# Mutations at the interface of a nanobody with ribonuclease VapC

The target is ribonuclease VapC from Verrucomicrobiota, or possibly one domain of it. The binding site is mostly helical, with contributions from adjoining loops.

Target sequence: MIYFDSAYIAKFYLTEPDSARVKALAEAEGQVCCSIVGRVEVAQVFHRKFREDQVNREEARALFDQFDADCAAGLWTWLPLTHELAIEAAGAFRGLAPELALRTADAIHLASAKQHGLRAVFTNDSRMLAAAGAFKLGGKSI

Starting nanobody: DVQLVESGGGLVQPGGSLRLSCAASESIAGINPLAWYRQGPGEQRELVAVIFSNGGTYYADSVKGRFTISRDNAKNMVYLLMSNLRPEDTAVYYCNRLSSDPWGQGTQVTVSS

In silico complex, binder last:
Amino acid sequence: MIYFDSAYIAKFYLTEPDSARVKALAEAEGQVCCSIVGRVEVAQVFHRKFREDQVNREEARALFDQFDADCAAGLWTWLPLTHELAIEAAGAFRGLAPELALRTADAIHLASAKQHGLRAVFTNDSRMLAAAGAFKLGGKSI
Amino acid sequence: DVQLVESGGGLVQPGGSLRLSCAASESIAGINPLAWYRQGPGEQRELVAVIFSNGGTYYADSVKGRFTISRDNAKNMVYLLMSNLRPEDTAVYYCNRLSSDPWGQGTQVTVSS
């Protein structure tokens, strides 16, 4: 089981230069997990593409429909955002070095990966990469 | 980077069938999704069908039940099987990623009695 952030999951739906490598990694691992907050973030990516005229309304609908179908089919393992997880994520900021500008959703991703026994988080986000060690995780970018 | 070349168009009678092909210059296994578009005389280019790498599909309402999109990653091919063709299906058909420049030359489909 491997942890992807929402941007990595979105690469399955919109081809970017690294999408082939991301897909190959997921297929080799057989199961991809992400915090349930990432489900919202993927939907936001599709909406942003529409707002920025990178896709039109019908194309955006195709993306939303396919993502919803994949979620219903269990392609993605969504990790719950529990009360206990929120407390743990908030608590992580108490000892966080001042140069680490970790955002709310980033902390939820890292805490979620840690709570579920993952050893790494796959992301291109520099904030998550820099803070992964504080959660005893490896930050990986492919 | 990836070039997509359309073929298989032609003249067909109403109610007839055609299979369009889209040949990719490189592997399509990492390209998701792929789509067919069409542009009729004096019209804007419109989405016809989308295929995702996991086999999921989307169809415009005007072609649902008549057209089938498929992909063959091993052959680097995308197909559009068009059945029960109507005169209003007359257009140049294009294969591409979603709304992505550049566009190929397309392949002409003409449905006429």

All structures and changes in binding are computed, with none measured experimentally. Numbering is sequential along each chain rather than by an antibody scheme, and residues belong to the binder unless identified as the target's.

In the starting model, Y37, L47, L98 and S99 surround target E59. F52, N54 and Y58 of CDR2 lie along the helical stretch from target E58 to D70, while N32 of CDR1 hydrogen-bonds to target F12 and T15. Each mutant is built on and compared with the template, the best design up to that point.

## I31Y/S99H

Computed against the starting design, I31Y/S99H is positive for binding. In CDR3, histidine keeps a hydrogen bond to target E59, adds one to the backbone of target D53 and packs against target Q54, V55 and E59. Position 31 only grazes target T15 before and after. The longer reach of H99 may explain the gain, although neither mutation is tested alone. Both enter the template.

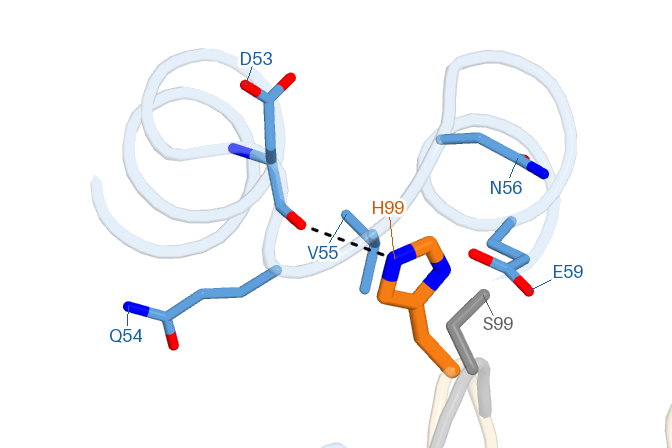
S99H near target D53, Q54, V55 and E59, with the old side chain gray, the new one orange and target residues blue. Only one of the repeated predictions is pictured each time, with dashes for its possible hydrogen bonds; a bond that most other predictions lack is treated as absent in the text.

## N32W/G56Y/Y58D/L98F

Given N32W/G56Y/Y58D/L98F, the binder is predicted to bind far worse. The mutations span all three CDRs, replacing the hydrogen-bonding N32 and Y58 and enlarging L98, which rests against target E59 and L63. No reliable pose emerges, so the cause is unresolved, and the template stands.

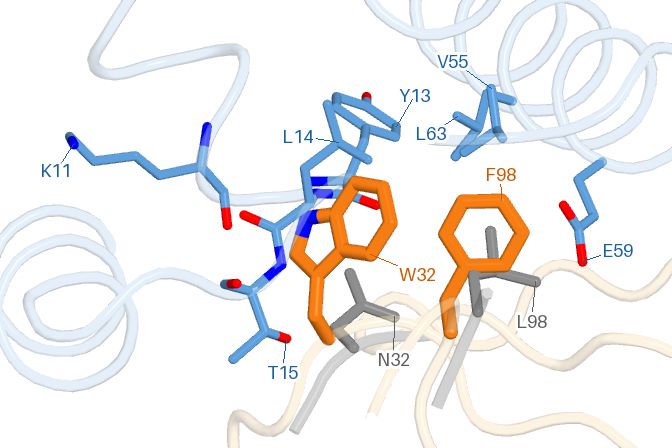
N32W and L98F, overlaid on the template's pose, near target Y13, T15, E59 and L63.

## G56S/Y58W

The prediction for G56S/Y58W is much poorer binding. S56 gains a hydrogen bond to target Q66, while W58 exchanges tyrosine's contacts with target E58 and R61 for packing and a hydrogen bond at target D65. Elsewhere, N54 and H99 lose their hydrogen bonds to target D70 and D53, respectively, suggesting that the new contacts come at the cost of a shifted interface. Neither mutation is kept.

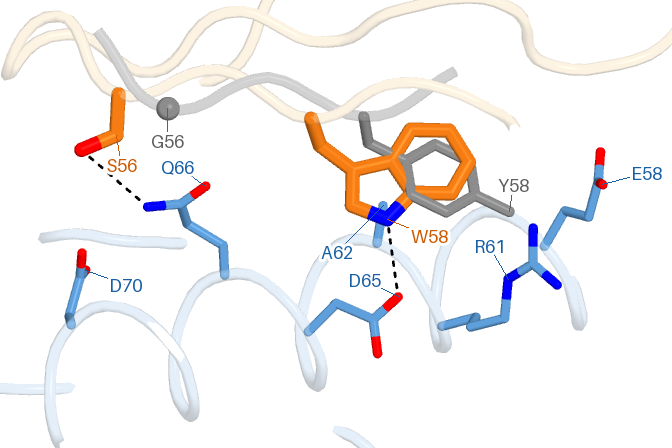
Y58W and G56S beside target E58, R61, A62, D65 and Q66.

## Y58R

Evaluated alone, Y58R gives a binder expected to bind far more weakly than the template. Tyrosine hydrogen-bonds to target E58 and lies against target E58, R61 and A62. The mutant cannot be placed with confidence, but losing the ring and bringing a positive charge near target R61 are both plausible penalties. Y58 stays.

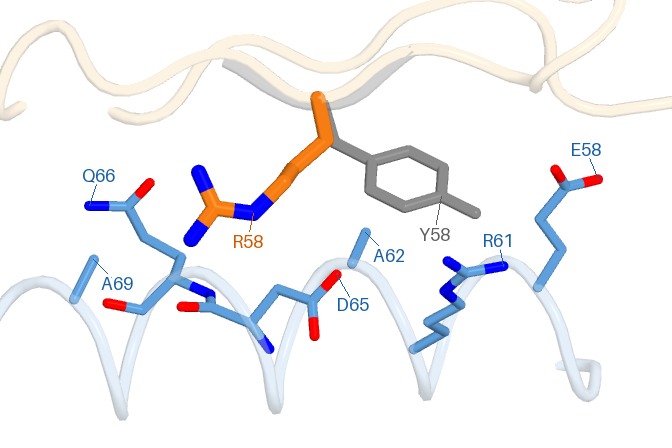
Y58R, overlaid on the template's pose, near target E58, R61, A62 and D65.

## S53W

Provided S53W is present, the binder's modelled hold on the target tightens. In CDR2, serine hydrogen-bonds to target K23. Tryptophan instead bonds to the backbone of target F12 and packs against target F12 and L75. The indole probably suits this spot because it combines a broad nonpolar face with a hydrogen-bond donor. W53 joins the template.

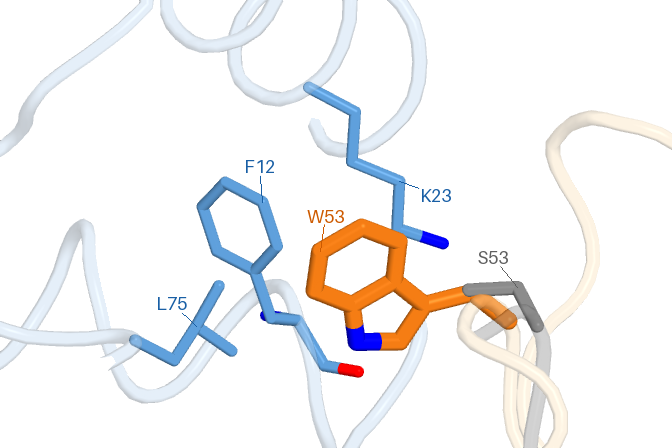
S53W among target F12, K23 and L75.

## N54I/Y58D

Relative to the template, N54I/Y58D is computed to be strongly negative for binding. Isoleucine cannot make asparagine's hydrogen bond to target D70. D58 forms a salt bridge with target R61, but gives up the contacts with target E58 and sits near the like charge of target D65. W53 also loses its hydrogen bond and its packing against target L75. The salt bridge apparently cannot offset these costs, and the mutant is dropped.

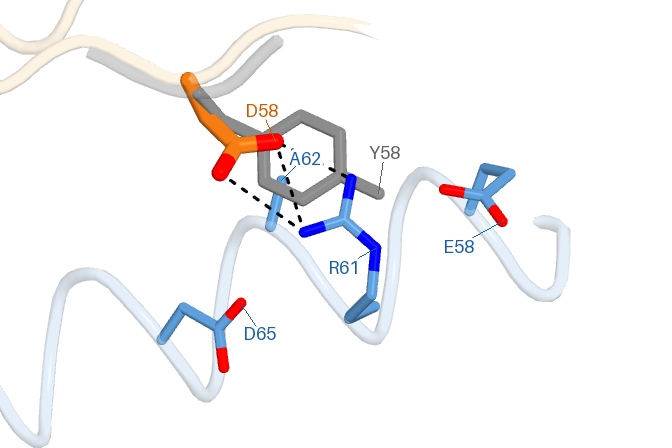
Y58D beside target E58, R61, A62 and D65.

## F52L/G56L

If the binder receives F52L/G56L, it is expected to bind much worse. F52 nestles against target Y13, A62, L63 and Q66, while G56 only brushes target Q66. Leucine may underfill the first position or crowd the second, but there is no dependable pose to show this. The template is unchanged.

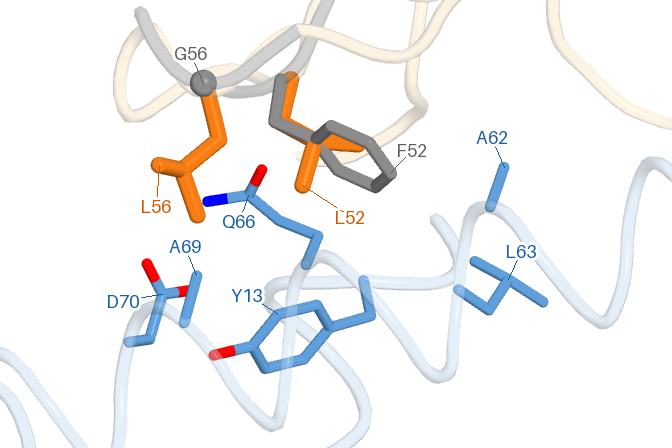
F52L and G56L, overlaid on the template's pose, near target Y13, A62, L63 and Q66.

## L98G

For L98G, the modelled result is far poorer binding. Leucine in CDR3 packs against target E59 and L63, whereas glycine retains only marginal contact with the former. W53 also loses its bond to the backbone of target F12, so the leucine may help seat the wider interface. L98 is retained.

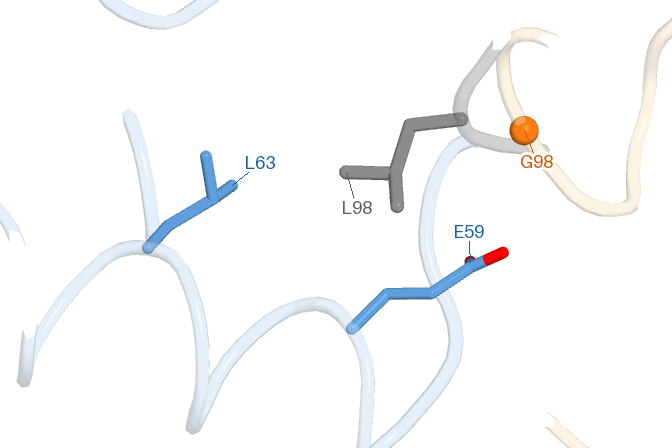
L98G next to target E59 and L63.

## P33A/Y58H/H99S/D101T

On evaluation, P33A/Y58H/H99S/D101T is predicted to bind more strongly than the template. H58 preserves ring packing against target R61 and A62 without tyrosine's bond to target E58. The restored S99 loses histidine's packing but still hydrogen-bonds to target E59. Neither A33 nor T101 contacts the target steadily.

N32 rearranges, trading its bonds to target F12 and T15 for one to the backbone of target K11 and packing against target F12 and Y13. Removing the adjacent proline may let CDR1 settle differently, but no single mutation can be credited. All four are carried forward.

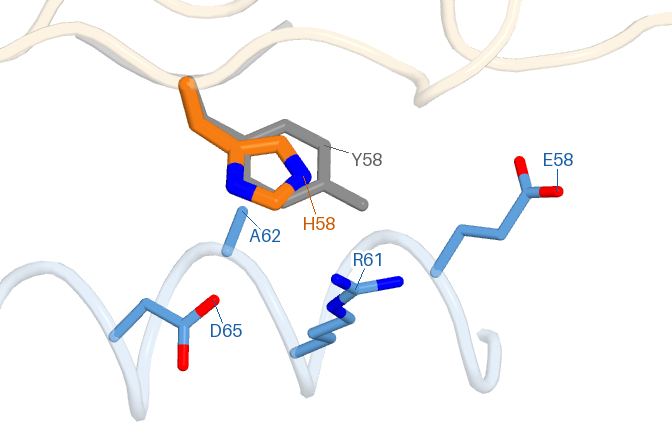
Y58H beside target E58, R61, A62 and D65.

## G30D/N32T/F52D/G56L

With G30D/N32T/F52D/G56L present, the predicted hold loosens sharply. In the template, N32 bonds to target K23 and the backbone of target K11 and L14, and F52 covers target A62, L63 and Q66. Threonine may lack the reach, and aspartate puts a charge at a largely nonpolar contact, though the pose is too uncertain to confirm either idea. The mutant is discarded.

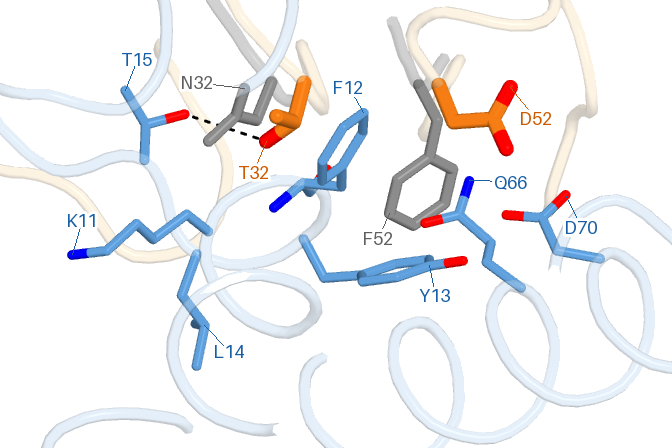
N32T and F52D near target K11, F12, Y13, L14 and Q66.

## G30S/S99L

Computed against the template, G30S/S99L is negative for binding. S30 keeps glycine's backbone bond to target K23 and adds contact with target A20. L99 packs against target V55 and E59 but forfeits the hydrogen bond to the latter, a possible cause of the decline. N32, Y37 and F52 also lose some packing. The template stands.

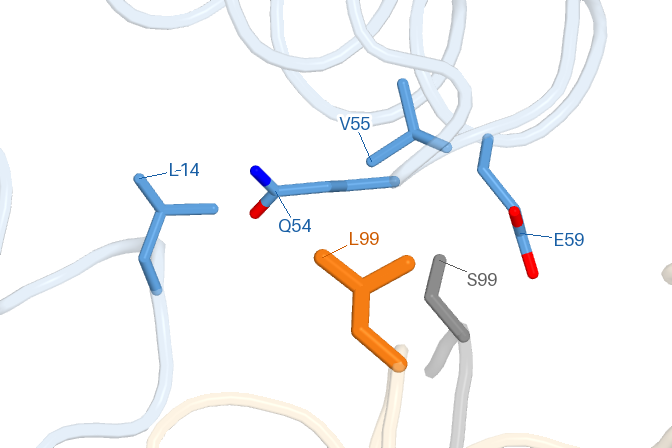
S99L near target L14, Q54, V55 and E59.

## N32K/F52L

Given N32K/F52L, the binder is expected to bind far worse. A long cation replaces the asparagine that bonds to target K23, possibly causing repulsion, and position 52 again loses its ring. Without a trustworthy pose, the explanation remains tentative. Neither mutation is adopted.

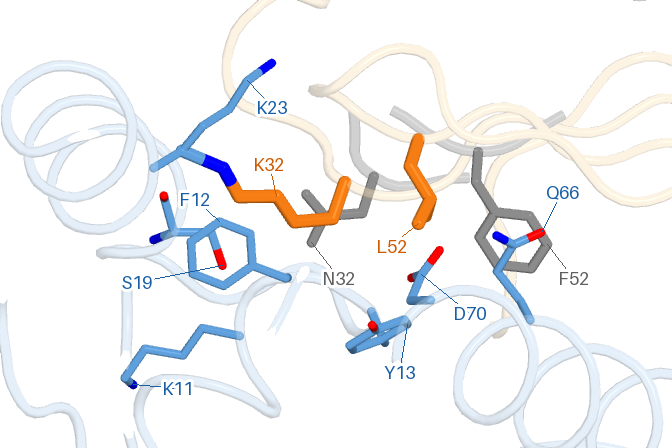
N32K and F52L near target F12, Y13, K23 and Q66.

## Y31R/S99D

The prediction for Y31R/S99D is poorer binding. R31 reaches target A20, where tyrosine only skims target K23. D99 touches target L14 but loses serine's bond to target E59, an unlikely partner for another carboxylate. N32 also loses contacts with target K11, F12 and Y13. New packing by W53 and R97 appears insufficient to compensate, and the template is kept.

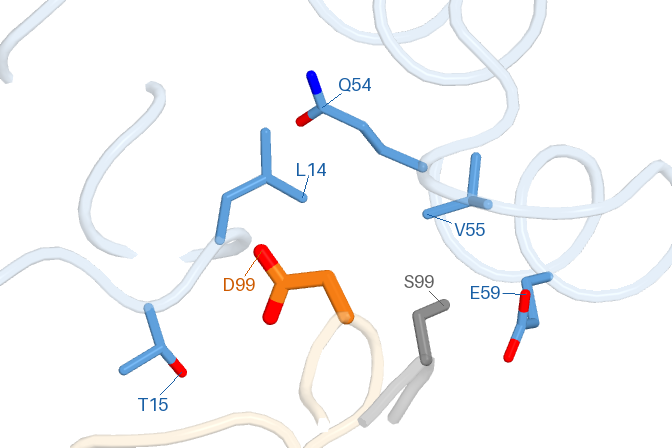
S99D near target L14, T15, V55 and E59.

## F52Y/T57L

As modelled, F52Y/T57L binds far more weakly than the template. Y52 hydrogen-bonds to the backbone of target A62 and still contacts target Q66, but no longer packs against target A62 and L63. Position 57 remains peripheral, while N32 and L98 each lose some packing. The added hydroxyl may displace the ring, although its effect is not isolated. Both mutations are dropped.

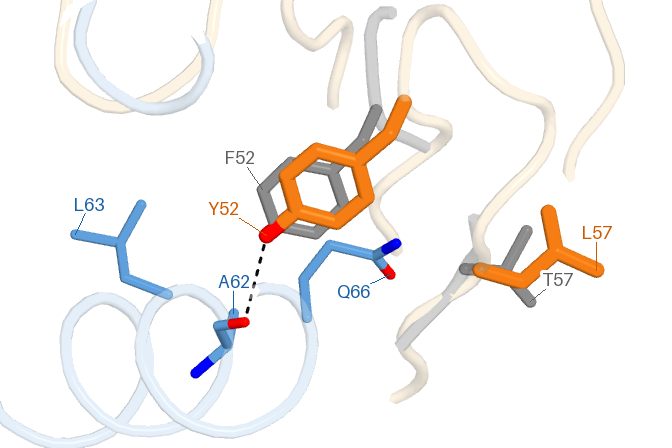
F52Y and T57L beside target A62, L63 and Q66.

## G30Y/S99F

When G30Y/S99F is present, the binder's hold is predicted to loosen. Y30 keeps the backbone bond to target K23 and adds packing against target A20. F99 contacts target L14, V55, E59 and L63, but serine's hydrogen bond disappears and L98 loses its own packing. The ring may therefore compete with its neighbour for the same surface. The template is unchanged.

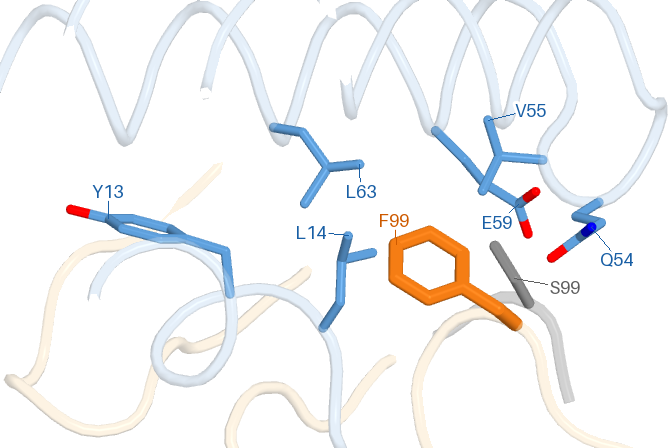
S99F among target L14, V55, E59 and L63.

## The best design and what the target favors

The best design carries I31Y/P33A/S53W/Y58H/D101T, with position 99 back at serine. Its interface is confidently modelled, and its predicted binding is far better than that of the starting nanobody.

Final sequence: DVQLVESGGGLVQPGGSLRLSCAASESIAGYNALAWYRQGPGEQRELVAVIFWNGGTHYADSVKGRFTISRDNAKNMVYLLMSNLRPEDTAVYYCNRLSSTPWGQGTQVTVSS

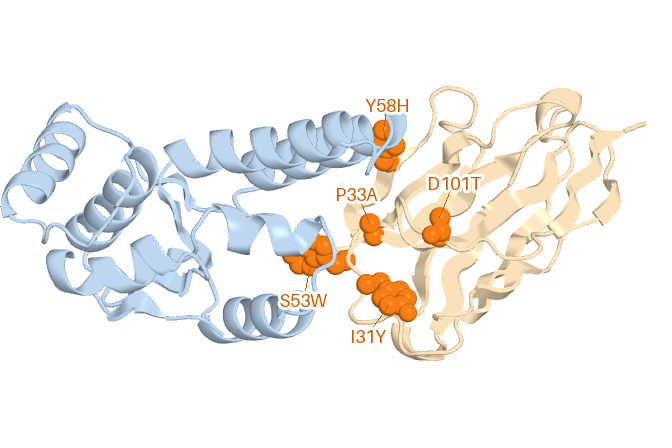
The final complex, with the target pale blue, the binder pale orange and side chains that differ from the start as orange spheres.

The predictions favor nonpolar packing by W53 against target F12 and L75, L98 against target E59 and L63, and F52 against target A62, L63 and Q66. Single mutations support W53 and L98, whereas the evidence for F52 comes from combinations. Position 58 appears to suit a moderately sized ring, histidine or tyrosine, over target R61 and A62.

Around this core, the favored designs keep polar partners: N32 for the backbone near target K11, N54 for target D70, and Y37 with serine or histidine at position 99 for target E59. In the final model, framework D61 also forms a salt bridge with target R61.

The predictions argue against charge or tryptophan at binder position 58, removing the L98 side chain, replacing N32 or F52, and giving up the hydrogen bond at position 99, although most of these changes occur only in combination. New contacts seem to help little when they displace the packing already in place.